Side-chain changes in a minibinder against urease

The target is urease, with the sequence: MKLSPREVEKLSLHNAGYLAQKRLARGLQLNYTEAVALIATQILEFVRDGDKTVAELMDLGKQLLGRRQVLPAVPHLLHTVQVEGTFPDGTKLITVHDAIASEDGNLKLALHGSFLPGRE

The starting minibinder has the sequence: GSSFFSFPSFSFRLGGVIITFPPGEFSSEEDIESFIEKYNLTKEEREAFLEGYEELEEAAEDRDASDEEIMEVLQEFSEILEAIYRRRRQ

Computed backbone of the complex, before any changes:
């Protein structure tokens, strides 16, 4: 099996998102690149789950991380994130505006698919 | 610069993710002088901020930049801002 350069790049993004989830679960504030990777990979996980529209994913993306989950400069740098998602009917662009707009994120959504969901 | 709001505009592509600069806070009303005054930047902070933003623009224009190189430049710029905000925490 041979991966294209684009496919290799997506694997790196996934690894960064997975590491960011572990740091978030430890109660650490995420830096800029960790926050971007977490938001992008979680949106892609929910696309793969297959039960949400683009509009629902845009709204979900705003719920993942709040100001308390990231370093102080991150909300100012991470204003808009656009993620390309592959749906059964084609590739669509999911645009998340004001990605970090609340005080707290929804950690159940942010940690979806991590080792922690197996715990009560 | 050449932008209407004094911050040049550009975008990065990292795999399937697109990141656009300037971020919303800088893009509509802020110019460089307004940012400097708002946060009372030292000469050193101002120089680091301007150089860092220029490096972001250069990286966005570099067709040969890897995702790792782009993430590094983004992370470096974010650290400049983190240092500025840290000194003004409280």
């Amino acid at each position: 099996m041979k991966l294209s350069p684009r496919e290799v790049e997506k694997l790196s993004l996934h690894n960064a998102g997975y590491l960011a989830q572990k740091r978030l679960a430890r109660g650490l504030q995420l830096n800029y690149t960790e926050a971007v990777a977490l938001i992008a990979t979680q949106i892609l996980e929910f696309v793969r789950d297959g039960d949400k529209t683009v509009a629902e994913l845009m709204d979900l993306g705003k719920q993942l991380l709040g100001r308390r989950q990231v370093l102080p400069a991150v909300p100012h740098l991470l204003h808009t994130v656009q993620v390309e998602g592959t749906f059964p009917d084609g590739t669509k662009l999911i645009t998340v505006h004001d990605a970090i707009a609340s005080e707290d994120g929804n950690l159940k959504l942010a940690l979806h698919g991590s080792f922690l969901p197996g715990r009560e | 610069g050449s932008s209407f709001f004094s911050f040049p505009s550009f975008s990065f592509r990292l795999g399937g993710v697109i990141i656009t600069f300037p971020p919303g806070e800088f893009s509509s009303e802020e110019d460089i002088e307004s940012f400097i005054e708002k946060y009372n930047l030292t000469k050193e902070e101002r120089e680091a901020f301007l150089e860092g933003y220029e490096e972001l623009e250069e990286a966005a224009e570099d067709r040969d930049a890897s995702d790792e190189e782009i993430m590094e430049v983004l992370q470096e710029f974010s650290e400049i801002l983190e240092a500025i905000y840290r000194r003004r925490r409280q």

All structures and binding outcomes described here are computational estimates, and none has been measured.

The first round changes binder Tyr85 to His and Arg89 to Gly, and the predicted outcome is a large loss of affinity. In the starting design, Tyr85 on the third helix lies against target Pro72, Ala73 and His76, while Arg89 in the following loop touches Pro72. The variant cannot be placed reliably on the target. Smaller side chains may leave the proline poorly covered, but neither mutation can be blamed alone. The starting design remains the reference, the best design so far.

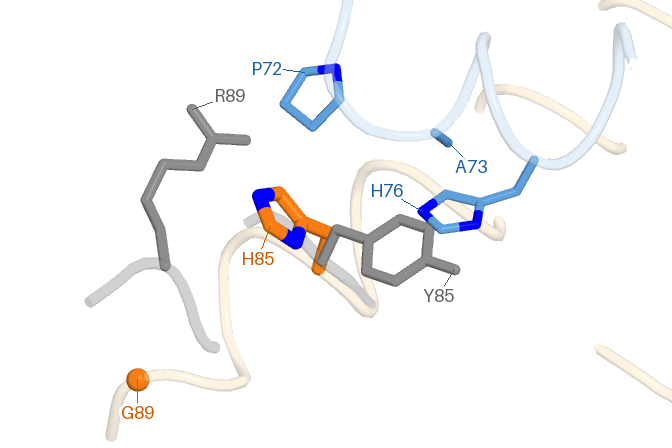
Binder Tyr85 to His and Arg89 to Gly, laid onto the earlier pose by target Pro72, Ala73 and His76, with old side chains gray, new ones orange and target residues blue. The close-ups each come from a single predicted structure, whose polar contacts are dashed; a bond that most other predictions lack is treated as absent in the text.

Should Glu25 to Arg and Leu74 to Glu be adopted, the target is predicted to be held far more weakly. The binder's loop residue Glu25 touches and hydrogen-bonds to target His76, and its helical Leu74 rests on target Tyr32. No dependable bound arrangement emerges for the variant. Reversing a charge beside the histidine or burying a carboxylate against the tyrosine could each be responsible.

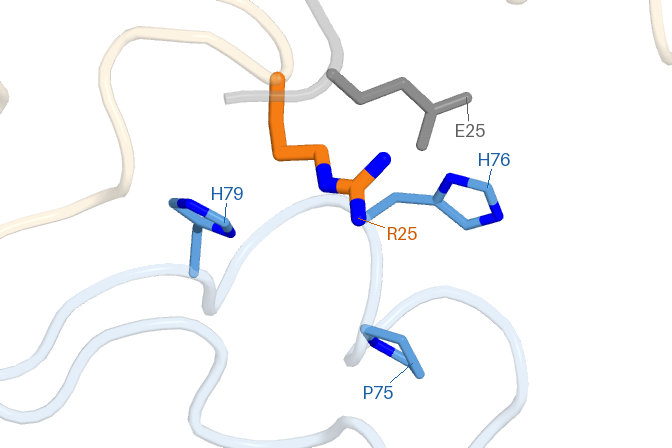
Binder Glu25 to Arg, near target Pro75, His76 and His79.

Glu82 to Asn in the binder's third helix is expected to leave affinity about the same. Glutamate contacts target Leu71, Pro72 and Ala73 and hydrogen-bonds to the backbone of Ala73 and Val74. Asparagine keeps only the Leu71 contact and the Ala73 bond. New contacts elsewhere, including binder Phe26 with target Leu77, may compensate. The reference is unchanged.

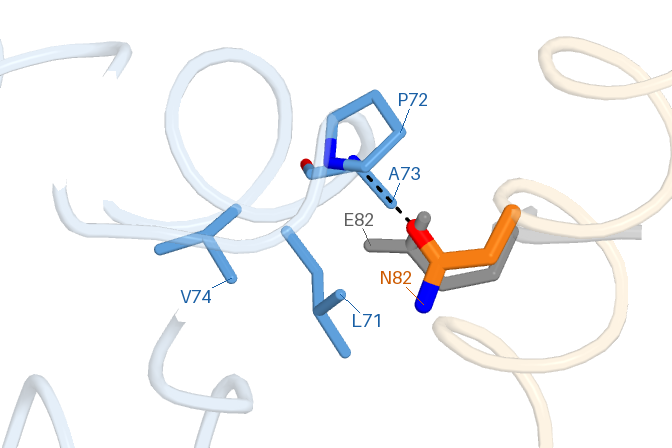
Binder Glu82 to Asn, beside target Leu71, Pro72, Ala73 and Val74.

Ser78 to Trp, on the same helix, makes predicted binding weaker. Serine touches only target Tyr32, whereas tryptophan also reaches Asn31, Leu71, Ala73 and Val74. However, binder Glu25 loses its hydrogen bond to target His76, and binder Leu74 and Gln75 lose packing. The bulky ring probably makes its contacts at the expense of its neighbors.

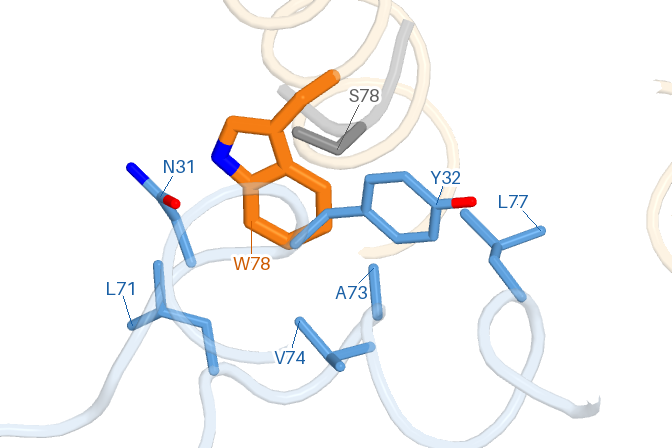
Binder Ser78 to Trp, among target Asn31, Tyr32, Leu71, Ala73 and Val74.

When Ile18 to Arg and Met71 to Leu are introduced into the reference, computed binding declines. Position 18, on the binder's second strand, keeps its backbone hydrogen bond to target Gln82, a bond that needs no particular side chain. In the third helix, the new leucine touches target Ser12 where methionine touched Thr33. These contacts do not reveal which mutation is costly.

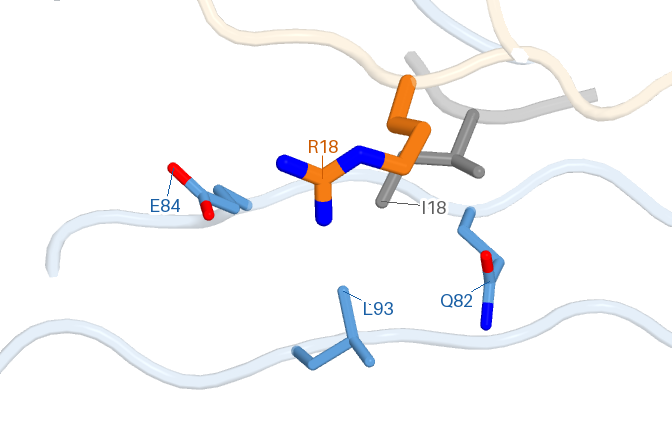
Binder Ile18 to Arg, near target Gln82, Glu84 and Leu93.

The Pro23 to Gln variant's engagement with the target is predicted to weaken. This binder loop proline sits against target Leu77, while glutamine instead contacts His79 and hydrogen-bonds to Thr80. The added polar bonds apparently do not replace the nonpolar contact, or the stiffness that proline gives a loop.

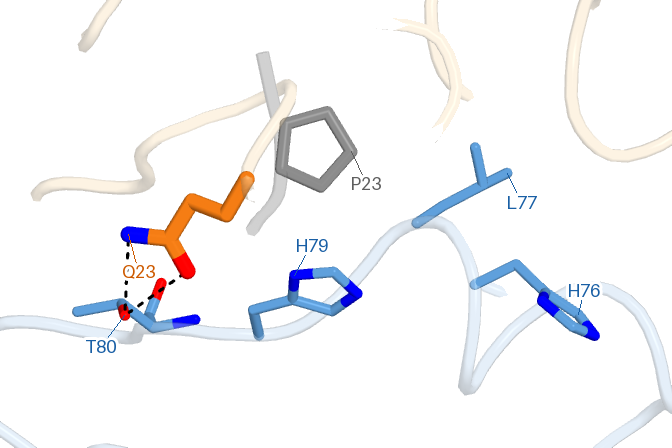
Binder Pro23 to Gln, with target His76, Leu77, His79 and Thr80.

For Tyr85 to Leu, the predicted outcome is a gain of affinity. Leucine preserves the helix's packing against target Pro72 and Ala73 but gives up His76, which binder Phe26 now contacts. A compact, helix-favoring nonpolar residue may cover the proline adequately while leaving room around the histidine. This variant becomes the reference.

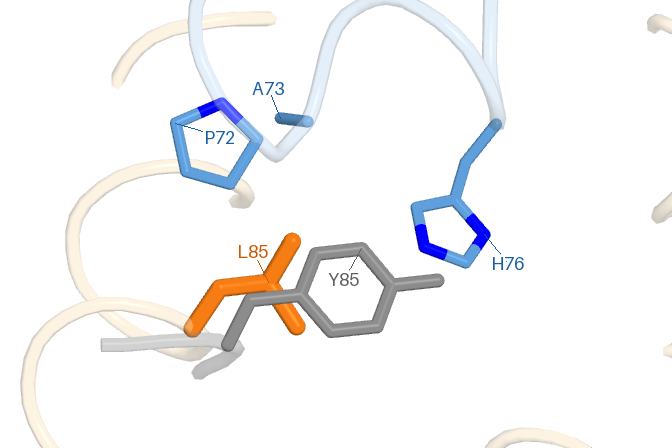
Binder Tyr85 to Leu, beside target Pro72, Ala73 and His76.

Should Pro22 to Tyr be adopted, the target is expected to be held much more weakly. Binder Pro22, a loop residue, has no persistent target contact. Tyrosine reaches target His79, but binder Pro23 leaves target Leu77, and the backbone bond between binder Gly16 and target Glu84 disappears. The proline may therefore serve to position the residues around it.

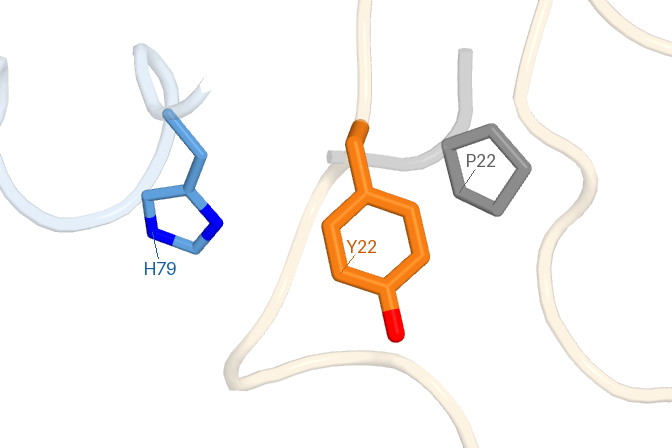
Binder Pro22 to Tyr, near target His79.

Glu82 to Asn, now in the binder carrying Leu85, is expected to leave affinity essentially intact. Asparagine retains target Leu71 and Ala73, including the backbone hydrogen bond, but not Pro72, and binder Leu85 slips off target Ala73. The shorter amide seems an adequate substitute without offering an advantage, so the reference stands.

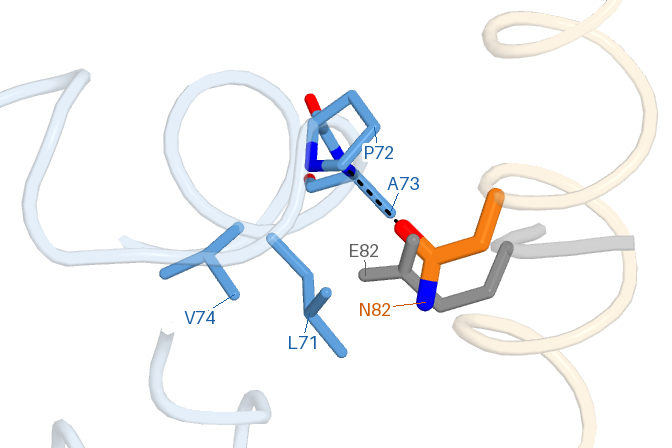
Binder Glu82 to Asn, with target Leu71, Pro72, Ala73 and Val74.

Phe21 to Leu together with Glu82 to Asn makes modelled binding stronger. On the binder's second strand, Phe21 only grazes target Tyr32, and leucine makes no lasting contact. Binder Asn82 matches glutamate's packing against target Leu71, Pro72 and Ala73 and its bond to Ala73. Since Asn82 alone is neutral on this reference, the gain points to Leu21, by itself or in combination. The contacts do not explain it, although altered packing within the binder is possible. Both mutations join the reference.

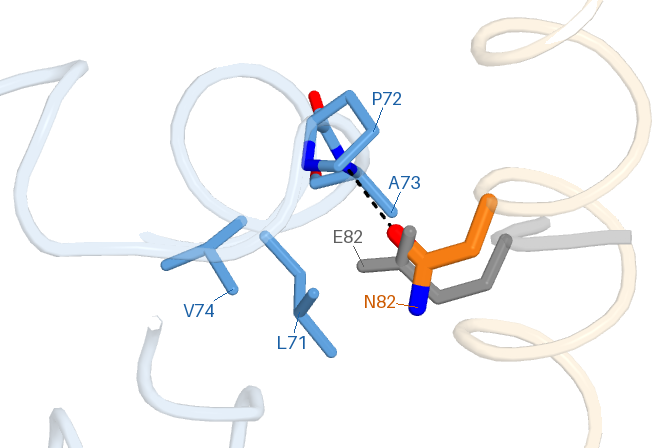
Binder Glu82 to Asn, alongside the target segment from Leu71 to Val74.

When Phe77 to Tyr and Glu79 to Asp enter the reference's third helix, predicted binding declines sharply. Either aromatic ring contacts target Leu77, while the shorter aspartate loses glutamate's faint touch on target Asn31. Such small contact changes hardly account for the result. Burying the tyrosine hydroxyl could be costly, but this round does not separate the two mutations.

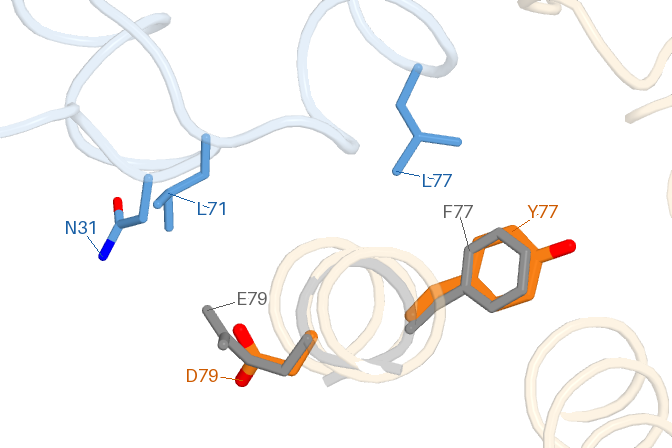
Binder Phe77 to Tyr and Glu79 to Asp, near target Asn31, Leu71 and Leu77.

With Glu25 to Ala and Phe77 to Met, the binder's engagement with the target is expected to fade greatly. In the reference, binder Glu25 holds target His76 through both backbone and side chain, and binder Phe77 lies against target Leu77. The variant yields no trustworthy complex. It removes a polar partner and an aromatic surface at once, and either could matter.

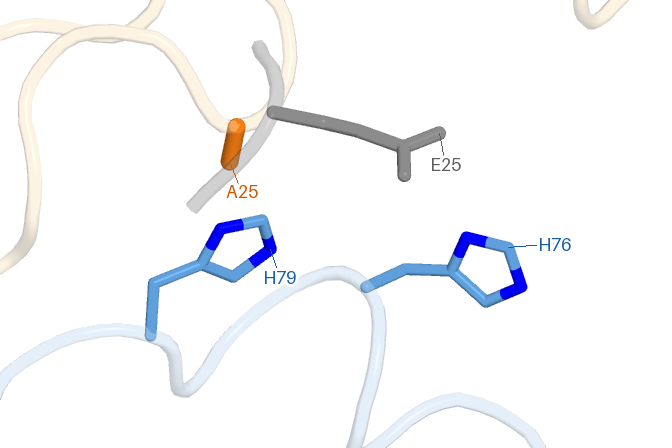
Binder Glu25 to Ala, near target His76 and His79.

For Pro22 to Tyr on the present reference, the predicted outcome is a large loss of affinity. Unlike proline, tyrosine packs against target Thr80 and pairs with its backbone. Binder Thr20 gains a backbone bond to target Gln82, while target Glu84 loses its salt bridge with binder Arg13 and its bond with binder Gly16. The strand pairing appears to shift, again suggesting a structural role for the proline.

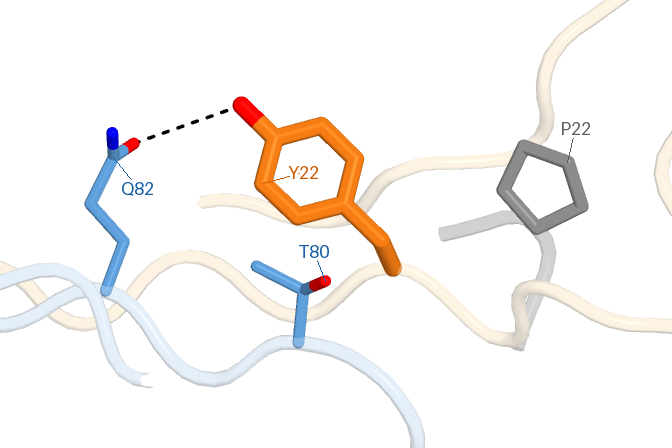
Binder Pro22 to Tyr by target Thr80 and Gln82, with the old binder laid onto the new pose.

Should Glu25 to Ala be adopted alone, the target is predicted to be held far more weakly. Alanine still touches target His76 and keeps the backbone bond, but cannot form the side-chain hydrogen bond. Binder Gly16 also parts from target Glu84. This mutation thus suffices for a large loss without any change at binder Phe77, and the carboxylate's bond to the histidine is a likely reason.

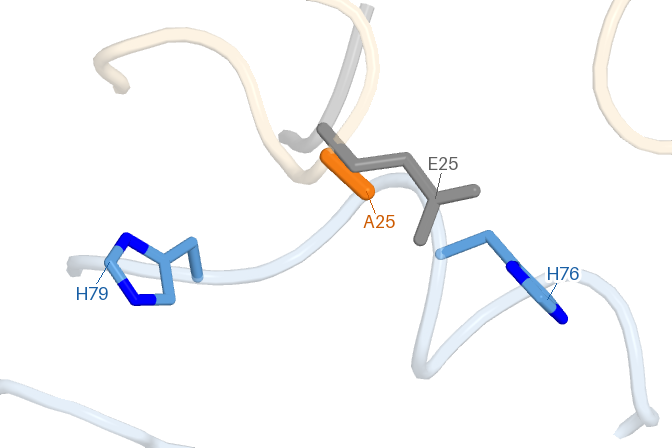
Binder Glu25 to Ala, with target His76 and His79.

Asn82 to Asp in the binder is expected to lower affinity greatly. Aspartate keeps target Leu71 and the Ala73 bond but loses Pro72, and farther away the binder's backbone bonds to target Gln82 and Glu84 break. Charge alone is an unlikely cause, since glutamate is tolerated here in earlier references. A carboxylate on a short side chain may have less freedom to reach water.

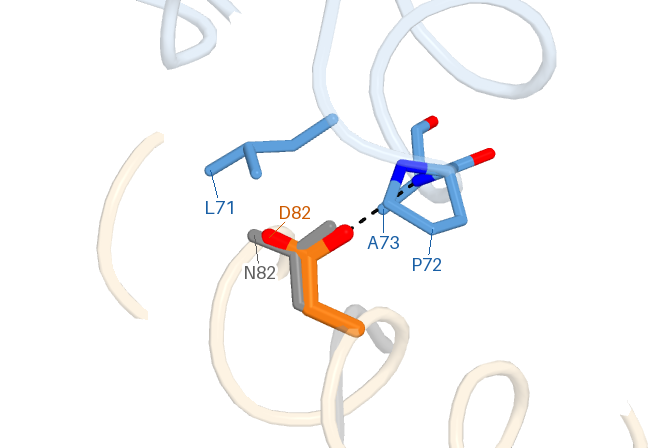
Binder Asn82 to Asp, beside target Leu71, Pro72 and Ala73.

Phe35 to Ser, in the binder's first helix, makes computed binding much weaker. The phenyl ring rests against target His76, whereas serine has no steady partner. The binder loop loosens too, as Pro23 and Gly24 lose their hold on target Leu77 and binder Glu25 loses its backbone bond to target His76. The ring plausibly supports both the histidine and the loop that grips it.

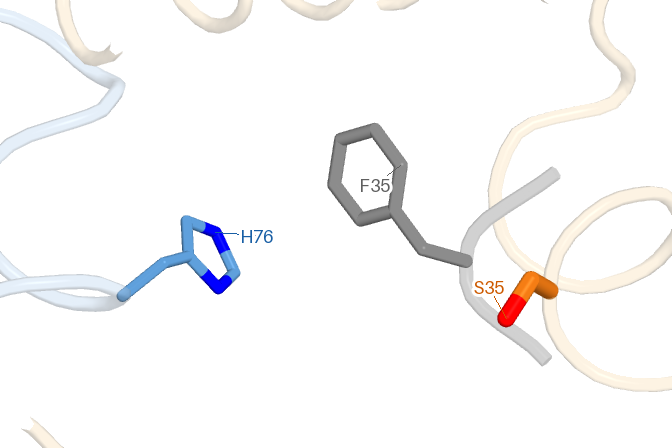
Binder Phe35 to Ser, near target His76.

When Phe4 to Ser and Ile18 to Arg are introduced into the reference, predicted binding declines steeply. Binder loop position 4 has no stable target contact with either residue. Binder Arg18 packs against target Glu84 and moves its backbone bond there from Gln82, while binder Gly16 loses its own bond to that glutamate. The strand seems to slip, although a disturbed fold from losing Phe4 could also contribute. Neither mutation is kept.

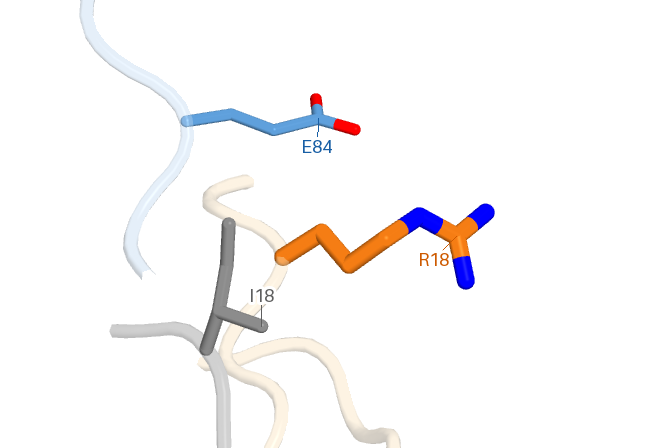
Binder Ile18 to Arg by target Glu84, with the old binder laid onto the new pose.

The best design overall carries Phe21 to Leu, Glu82 to Asn and Tyr85 to Leu. It is predicted to bind far better than the starting design, through a confidently modelled interface.

Its sequence is: GSSFFSFPSFSFRLGGVIITLPPGEFSSEEDIESFIEKYNLTKEEREAFLEGYEELEEAAEDRDASDEEIMEVLQEFSEILNAILRRRRQ

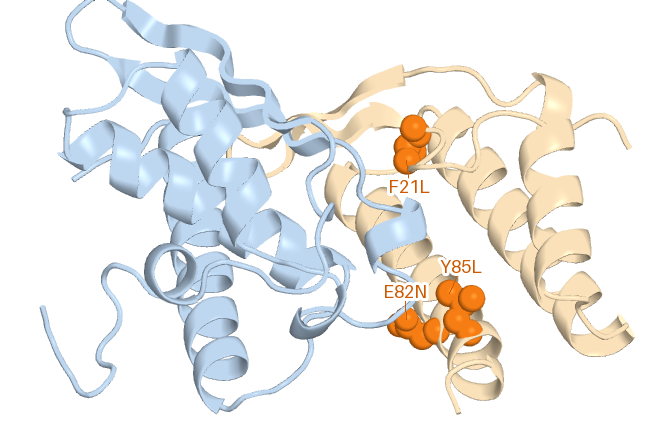
The final complex, with the target pale blue, the binder pale orange and the side chains that differ from the start as orange spheres.

The predictions favor a binder that surrounds target His76 and Leu77. On the binder, Glu25 supplies a hydrogen-bonding carboxylate to the histidine, with aromatic Phe26, Phe35 and Tyr39 around it, while nonpolar Pro23, Phe77 and Leu81 cover the leucine. The binder's third helix sets Met71 and Leu74 against target Tyr32, and its Gln75 bonds to target Thr33. Near target Pro72, the favored binder residues are leucine at 85 and asparagine at 82, the latter paired with leucine at 21. At the strand edge, binder Gly16 and Ile18 pair with the backbone of target Glu84 and Gln82, and binder Arg13 adds a salt bridge.

The predictions disfavor replacing binder Pro22 or Pro23, trimming Glu25 or Phe35, and placing tryptophan at 78 or aspartate at 82. New contacts are generally a poor trade when they disturb the strand pairing or the hold on target His76 and Leu77.